Client: The target is an HTH merR-type domain-containing protein from Bacilli: MLYSIGQVAEKLNISTYTLRYYDKEGLLPFVDRDESGRRVFKDADFNYLETISCMKEAGLPVKHIAKFIELCLAGDKTLEERYDFLAEQEADLEDQMAALQHTLDFLRWKKWYYKHALAAGTEDANYIPGTTETRPELKEEFNGLIDHGFDSKEIGLIDK

The starting binder is this minibinder: GYRERVAELLAKFFDALDDFIANAENGDVEAFRELIESLDELEEFVFDDDDSDDDFSRAARQLFLELDDNVLDLLAQYPAFRDDFGDAAFQR

This is the structural model for those sequences.
């Protein structure tokens, strides 16, 4: 089945501008032009269009996506290069997830910390007396609950 | 008729283009949307299956292809519209 740019845009729930932008950036080398010069999309093109959309949502730079599409169209001789590209993107994404997880862990610890300060009516209750250093048993309690299977998100919640 | 409708759609497109140029440095999303929509409307009409195969119809389609090719080069001249901006501009 053949589709116009407007039909593809509607089917993918994106703008025709986005498809024109993809074409200008070299992401759509697989799209044909009919005898009059109009863009003609085919059923097989949707596999590439979905790949492009997924990579865009994953935050890959447009130039990297264009390179990957070129490799796909070059056939089996680029299979190893395509695998290596994806392995690199996987590693980068894993690094980003680890950094986000680290930040989330910090925030959950701070919610637990301020839950106790709220309960006491003062942040001073969380300090070693005479200092502004956090009592080590406060962190030990937090970690101990997590070690016994409690959800770090849940133990820091306050009742509303 | 056909010729009159083509002239009308071209006028609409060039009016939208003038409005876009006048407002582009401010990142005017509405002017941008109207420009893209007028281009889409022109495409749908000049490539209608009922289109005549005369010299005028072929010239109208050729003109569309030139406008389509040039509009993104124009948009790239304005920082607000240079990157993969488009889907955000059409969300409400």
């Amino acid at each position: 089945m053949l589709y116009s740019i407007g039909q593809v845009a509607e089917k993918l729930n994106i703008s025709t501008y986005t498809l024109r932008y993809y074409d200008k950036e070299g992401l759509l080398p697989f799209v044909d032009r009919d005898e009059s010069g109009r863009r003609v999309f085919k059923d097989a093109d949707f596999n590439y269009l979905e790949t492009i959309s997924c990579m865009k949502e994953a935050g890959l730079p447009v130039k990297h996506i264009a390179k990957f599409i070129e490799l796909c169209l070059a056939g089996d001789k680029t299979l190893e290069e395509r695998y290596d590209f994806l392995a690199e993107q996987e590693a980068d994404l894993e690094d980003q997830m680890a950094a986000l997880q680290h930040t989330l862990d910090f925030l959950r610890w701070k919610k637990w910390y301020y839950k106790h300060a709220l309960a006491a009516g003062t942040e001073d209750a969380n300090y070693i007396p005479g200092t502004t250093e956090t009592r080590p048993e406060l962190k030990e309690e937090f970690n101990g609950l997590i070690d016994h299977g409690f959800d770090s998100k849940e133990i820091g919640l306050i009742d509303k | 008729g056909y010729r009159e409708r083509v002239a009308e759609l071209l006028a609409k497109f060039f009016d939208a283009l003038d409005d876009f140029i006048a407002n582009a440095e401010n990142g005017d999303v509405e002017a941008f949307r109207e420009l893209i929509e007028s281009l889409d409307e022109l495409e749908e009409f000049v490539f209608d299956d009922d289109d005549s195969d005369d010299d005028f119809s072929r010239a109208a389609r050729q003109l569309f292809l030139e406008l389509d090719d040039n509009v993104l080069d124009l948009l790239a001249q304005y920082p607000a519209f240079r990157d993969d901006f488009g889907d955000a501009a059409f969300q409400r």

Consultant: All structures and binding changes here are computed predictions, not measurements.

Client: Were the binder to carry R61→F and D83→E, how would it fare against the starting template?

Consultant: Likely on par, so the template stays. F61 rests against the target's S36, which R61 only grazes, but E83 loses the backbone hydrogen bond D83 makes with the target's Y17. A gain and a loss may cancel.

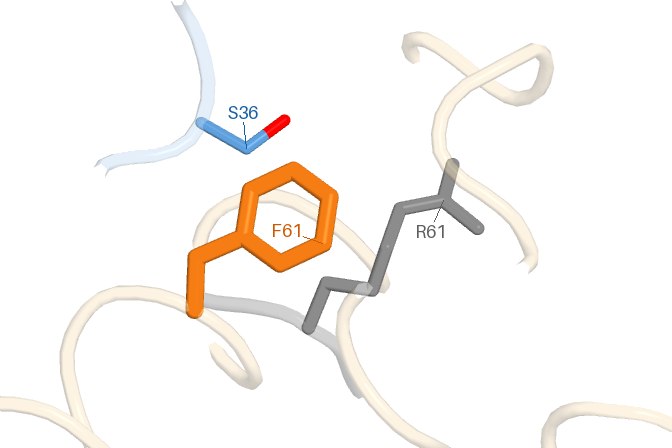
R61→F beside the target's S36, with the old side chain gray, the new one orange and target residues blue. Here and below, any dashes link polar atoms that lie close in one sampled model; a bond that most other predictions lack is treated as absent in the text.

Client: Is F47→M with F64→L and F85→V predicted to improve on the template?

Consultant: No, it is a large setback, with no reliable placement on the target. In the template, F47 in helix 2 lies against the target's S36 and R38, while F64 and F85 only brush its R20 and Y17. Removing three aromatic rings could cost both contact and internal packing.

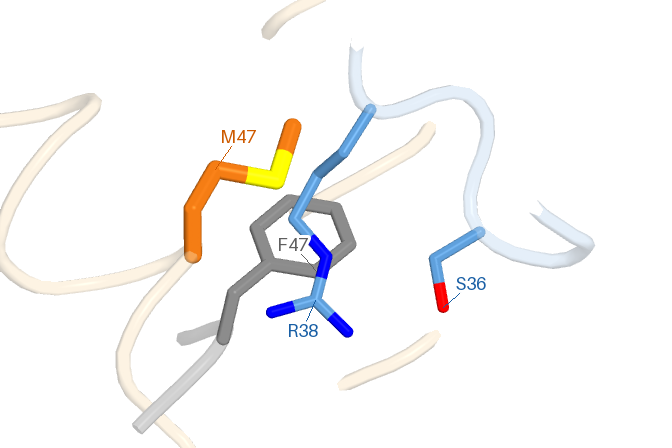
F47→M with the target's S36 and R38.

Client: Would E43→Y and D83→W compromise the binder's hold?

Consultant: Yes, severely in the prediction, and no dependable arrangement emerges. The binder's E43, in helix 2, forms salt bridges with the target's R20 and R38, which neutral tyrosine cannot replace. Tryptophan also adds considerable bulk where D83 meets the target's Y17. Either could be responsible.

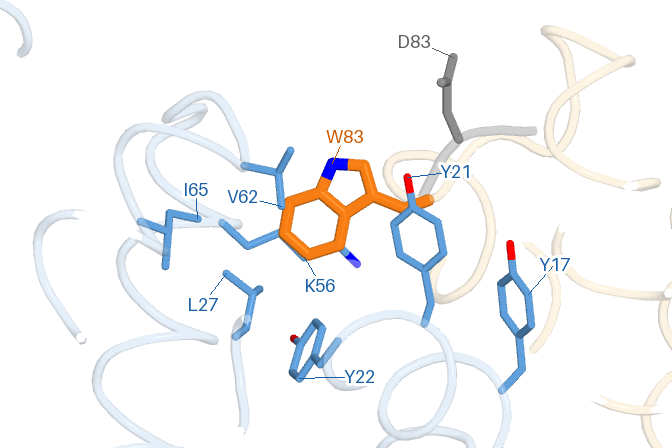
D83→W amid the target's Y17, Y21, Y22, L27, K56, V62 and I65.

Client: Does the step with I36→M, F64→L and F90→A leave binding intact?

Consultant: No, predicted binding is badly impaired, and the binder's position becomes uncertain. Its I36 in helix 2 and F90 in helix 4 both touch the target's Y17, with F90 also reaching S15; F64 is marginal. The nonpolar surface around that tyrosine may be disturbed, but no substitution is isolated.

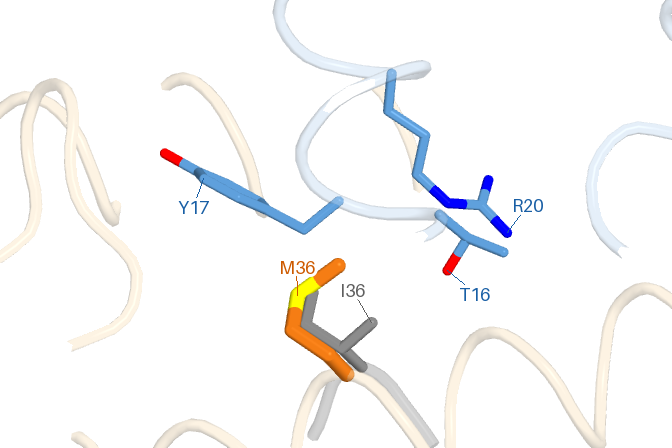
I36→M near the target's T16, Y17 and R20.

Client: Judge L72→D with G86→D: does binding drop?

Consultant: Yes, it is predicted to drop steeply, leaving no trustworthy complex. The binder's L72, in helix 3, nestles among the target's Y17, R20, Y21 and K24, and G86 skims Y17. Although arginine and lysine are positive, their long stems suit nonpolar partners. Burying aspartates beside them and the tyrosine rings is probably costly.

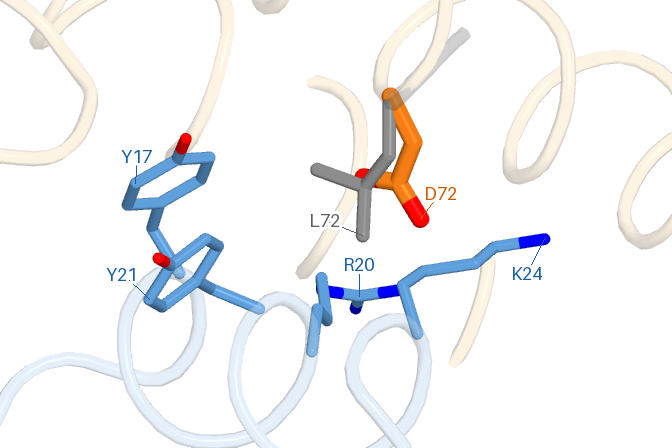
L72→D among the target's Y17, R20, Y21 and K24.

Client: If we swap in D68→V, L75→F and F81→I, does the binder hold on any differently?

Consultant: Yes, it is expected to lose much of its hold, with no clear docking position. Valine cannot make the salt bridges from D68, in helix 3, to the target's R20 and R39. The other substitutions reshape the surface facing the target's Y17, which L75 touches and F81 grazes.

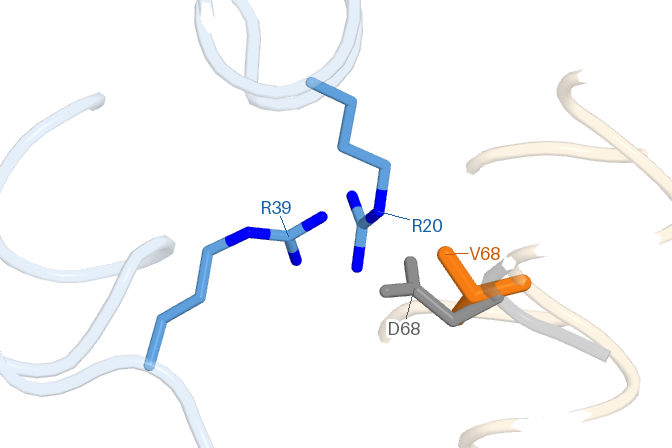
D68→V, overlaid on the earlier design's pose, with the target's R20 and R39.

Client: How would a binder with G86→A and F90→A fare?

Consultant: Likely worse than the template, and its placement is unreliable. In helix 4, alanine adds a methyl where G86 passes the target's Y17 and removes the F90 ring that covers its S15 and Y17. Crowding or lost contact could each contribute.

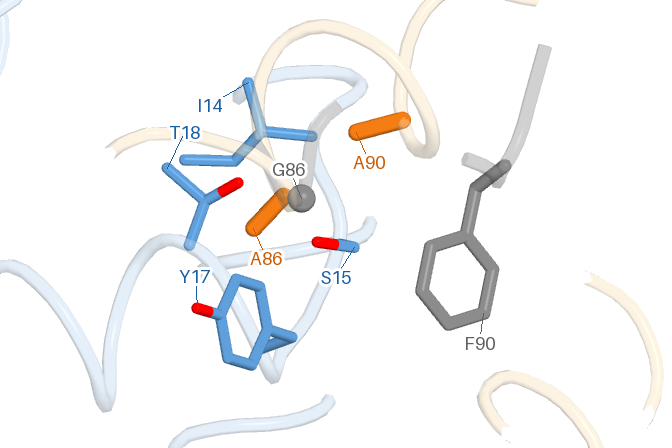
F90→A and G86→A, overlaid on the earlier design's pose, near the target's I14, S15, Y17 and T18.

Client: Are E43→V, R82→S and D84→L predicted to be an improvement?

Consultant: No, a big step backward, without a credible bound arrangement. E43 pairs with the target's R20 and R38, while D84 pairs with its K56 and touches Y21; R82, in a loop, hardly reaches Y21. Turning two acids nonpolar plausibly deprives this basic surface of its partners.

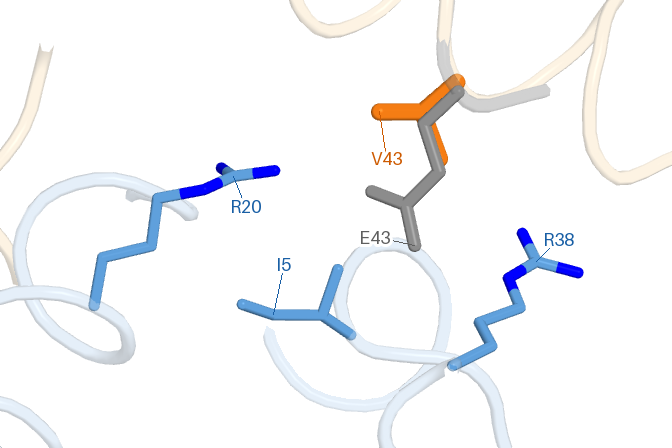
E43→V, overlaid on the earlier design's pose, with the target's I5, R20 and R38.

Client: Would D68→T and F90→A weaken the hold?

Consultant: Yes, the modelled hold is far weaker, and no position is convincing. Threonine is polar but uncharged, so it cannot reproduce D68's salt bridges to the target's R20 and R39. F90's contact with the target's S15 and Y17 also goes, so the charge alone cannot be blamed.

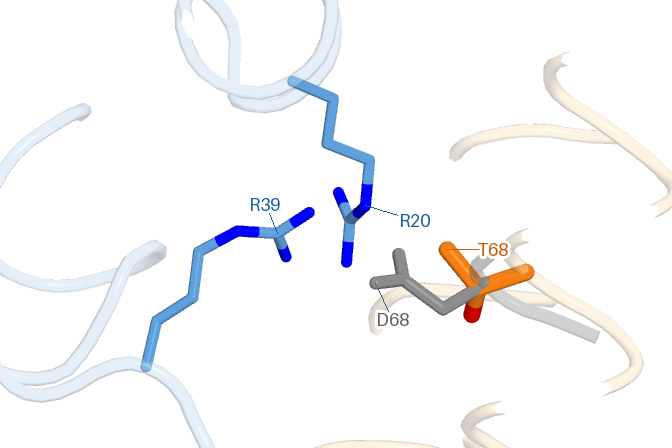
D68→T, overlaid on the earlier design's pose, with the target's R20 and R39.

Client: Do D68→E and Q91→R preserve binding?

Consultant: Yes, and they improve predicted binding, so both enter the template. E68 keeps the salt bridges to the target's R20 and R39, and its longer chain also lies along R20. R91 just grazes the target's N13, where Q91 has no stable contact. The binder shifts: E43 trades the target's R38 for R39, and F47 gains contact with G37 and a backbone hydrogen bond to R38, while L65 leaves G37. An acid with more reach is a plausible explanation, though not an isolated one.

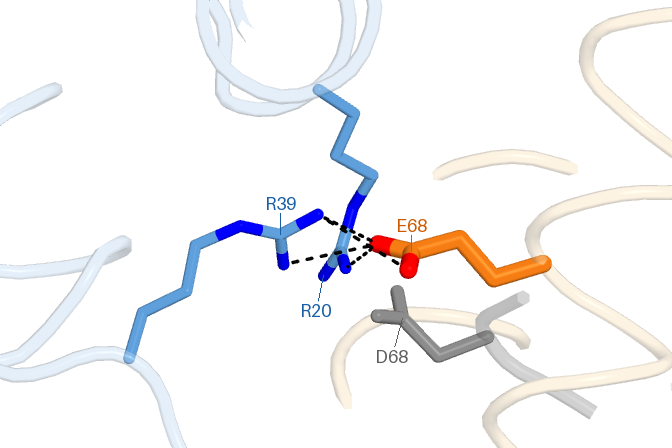
D68→E with the target's R20 and R39.

Client: Judge D50→G with D83→E: does binding fall?

Consultant: No, it is predicted to climb, and both are carried forward. Loop position 50 has no lasting target contact either way. D83 has none in this template, whereas E83 reaches the target's Y21. The binder's D48 and D84 gain salt bridges to the target's R38 and K56, respectively, although E43's bridge to R39 and F47's hydrogen bond go. Glycine may let the loop adjust. D83→E also features in the neutral first step, so any benefit seems to depend on context.

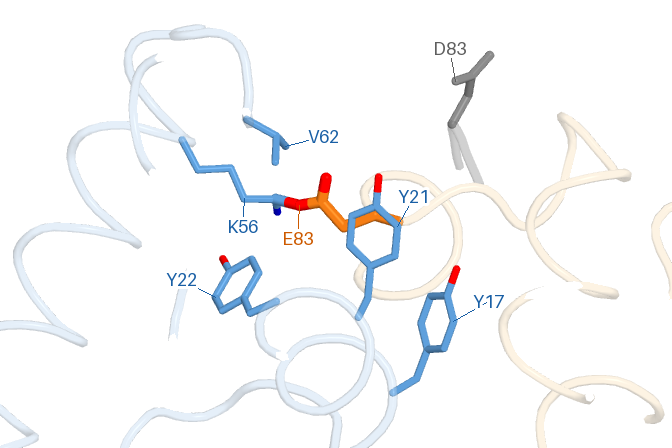
D83→E, with the old binder overlaid on the new pose, near the target's Y17, Y21, Y22, K56 and V62.

Client: With V6→T and G86→A swapped in, does the hold change?

Consultant: Not really; the prediction is much as before, and neither is kept. Position 6, in helix 1, stays out of the interface. A86 settles against the target's Y17, which glycine only skims, so a methyl fits here without an evident benefit.

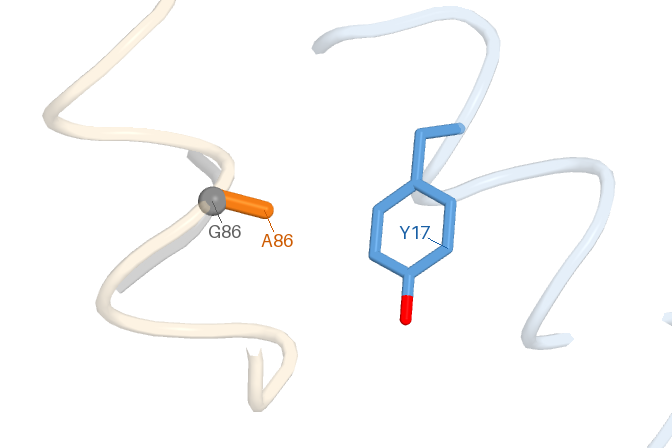
G86→A beside the target's Y17.

Client: How would E43→W and F47→A compare with the template?

Consultant: Likely far worse, with no well-defined complex. Tryptophan removes E43's salt bridge to the target's R20, and alanine removes the ring lying across its S36, G37 and R38. Extra bulk one helical turn away apparently does not make up for these losses.

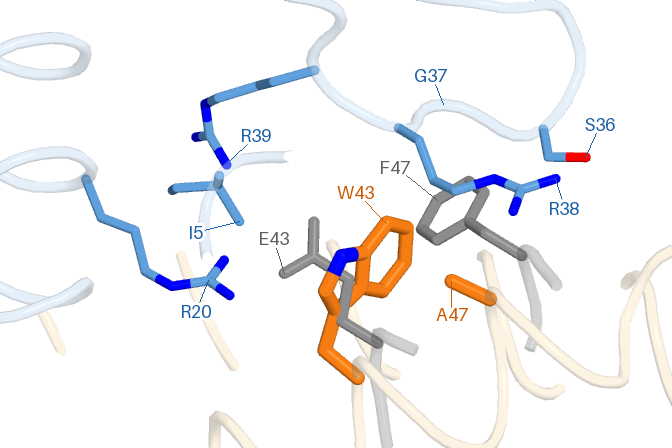
E43→W and F47→A near the target's I5, R20, S36, G37, R38 and R39.

Client: Is the variant with E43→D, R61→K and D73→K predicted to be better?

Consultant: No, it is a setback. D43 still pairs with the target's R20, and K61 grazes its S36 just as arginine does. In helix 3, however, D73's salt bridge to the target's K24 gives way to two positive charges close together. That repulsion is the likeliest cause, though the binder's L65 also replaces F47 against the target's G37.

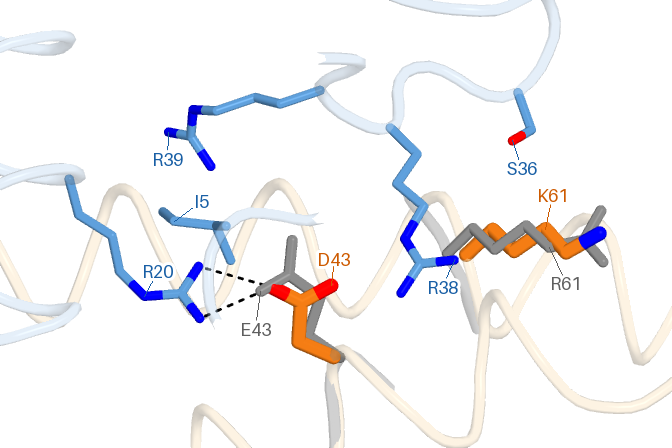
E43→D and R61→K near the target's I5, R20, S36, R38 and R39.

Client: Would E44→R and F47→V loosen the binder's grip?

Consultant: Yes, greatly, according to the prediction. F47 spans the target's S36, G37 and R38, but V47 reaches only R38. R44 loses the faint contact E44 has with that arginine. New contacts from the binder's E43 to the target's R39 and from D48 to R38 do not compensate. The smaller side chain at 47 is a reasonable suspect, alongside the charge reversal.

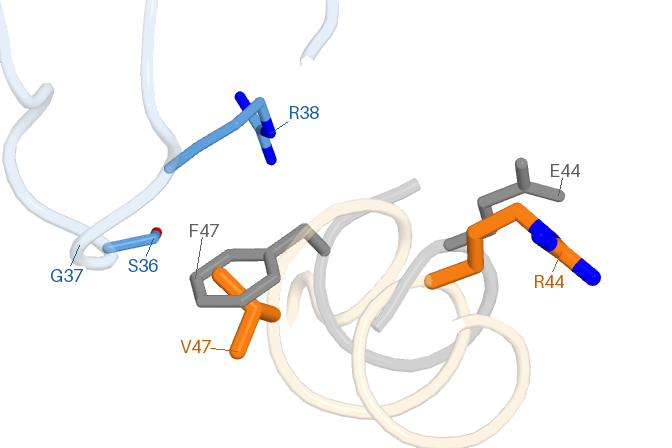
F47→V and E44→R with the target's S36, G37 and R38.

Client: Does binding survive S52→L, R61→F and F90→A?

Consultant: Yes, it is predicted to improve, and all three join the template. Loop residue S52 has no stable contact, but L52 leans on the target's E35 and S36, and F61 closes onto S36, which R61 only brushes. A90 gives up contact with the target's S15, and F47 leaves G37. The added nonpolar cover probably outweighs those losses. The ring at 90 is dispensable here, despite the earlier setbacks involving F90→A.

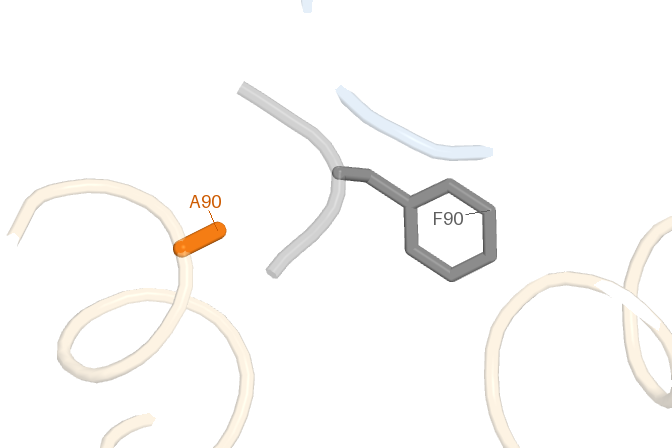
F90→A, with the old binder overlaid on the new pose and no target residue close enough to be drawn.

Client: Which design is best overall?

Consultant: The one carrying D50→G, S52→L, R61→F, D68→E, D83→E, F90→A and Q91→R. It is predicted to bind far better than the start, with a confidently modelled interface: GYRERVAELLAKFFDALDDFIANAENGDVEAFRELIESLDELEEFVFDDGDLDDDFSRAAFQLFLELEDNVLDLLAQYPAFREDFGDAAARR

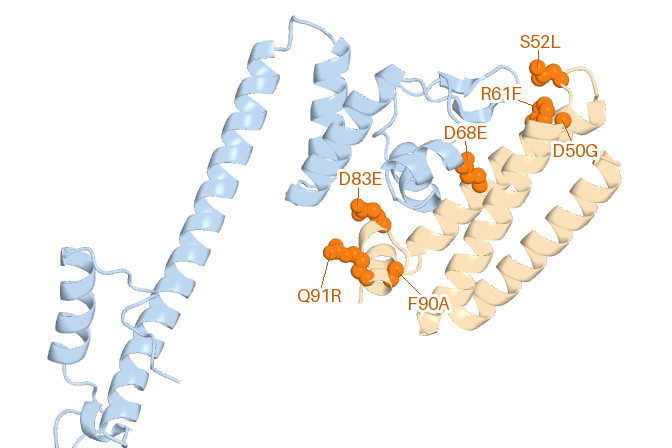
The whole final complex, with the target pale blue, the binder pale orange and side chains that differ from the start as orange spheres.

Client: What does this target want from a binder?

Consultant: The predictions favor nonpolar patches bordered by acids. The binder's F32, I36, L72 and L75 surround the target's Y17, with L39 and L72 against R20. A second patch, F47, L52, F61 and L65, covers the target from E35 to R38.

The binder's acids meet the target's positive charges: D40, E43 and E68 pair with R20, E68 also with R39, D48 with R38, D69 and D73 with K24, and E83 with K56. Hydrogen bonds run from the binder's D40 to T16, D87 to T18, and F81 and E83 to Y17.

The predictions favor keeping acids at binder positions 43 and 68, phenylalanine at 47 and leucine at 72, while 86 and 90 can each accept alanine in some contexts. They disfavor neutralizing those acids, shrinking 47, burying charge at 72 or putting lysine opposite the target's K24. Every step combines substitutions, so these preferences for individual positions remain inferences.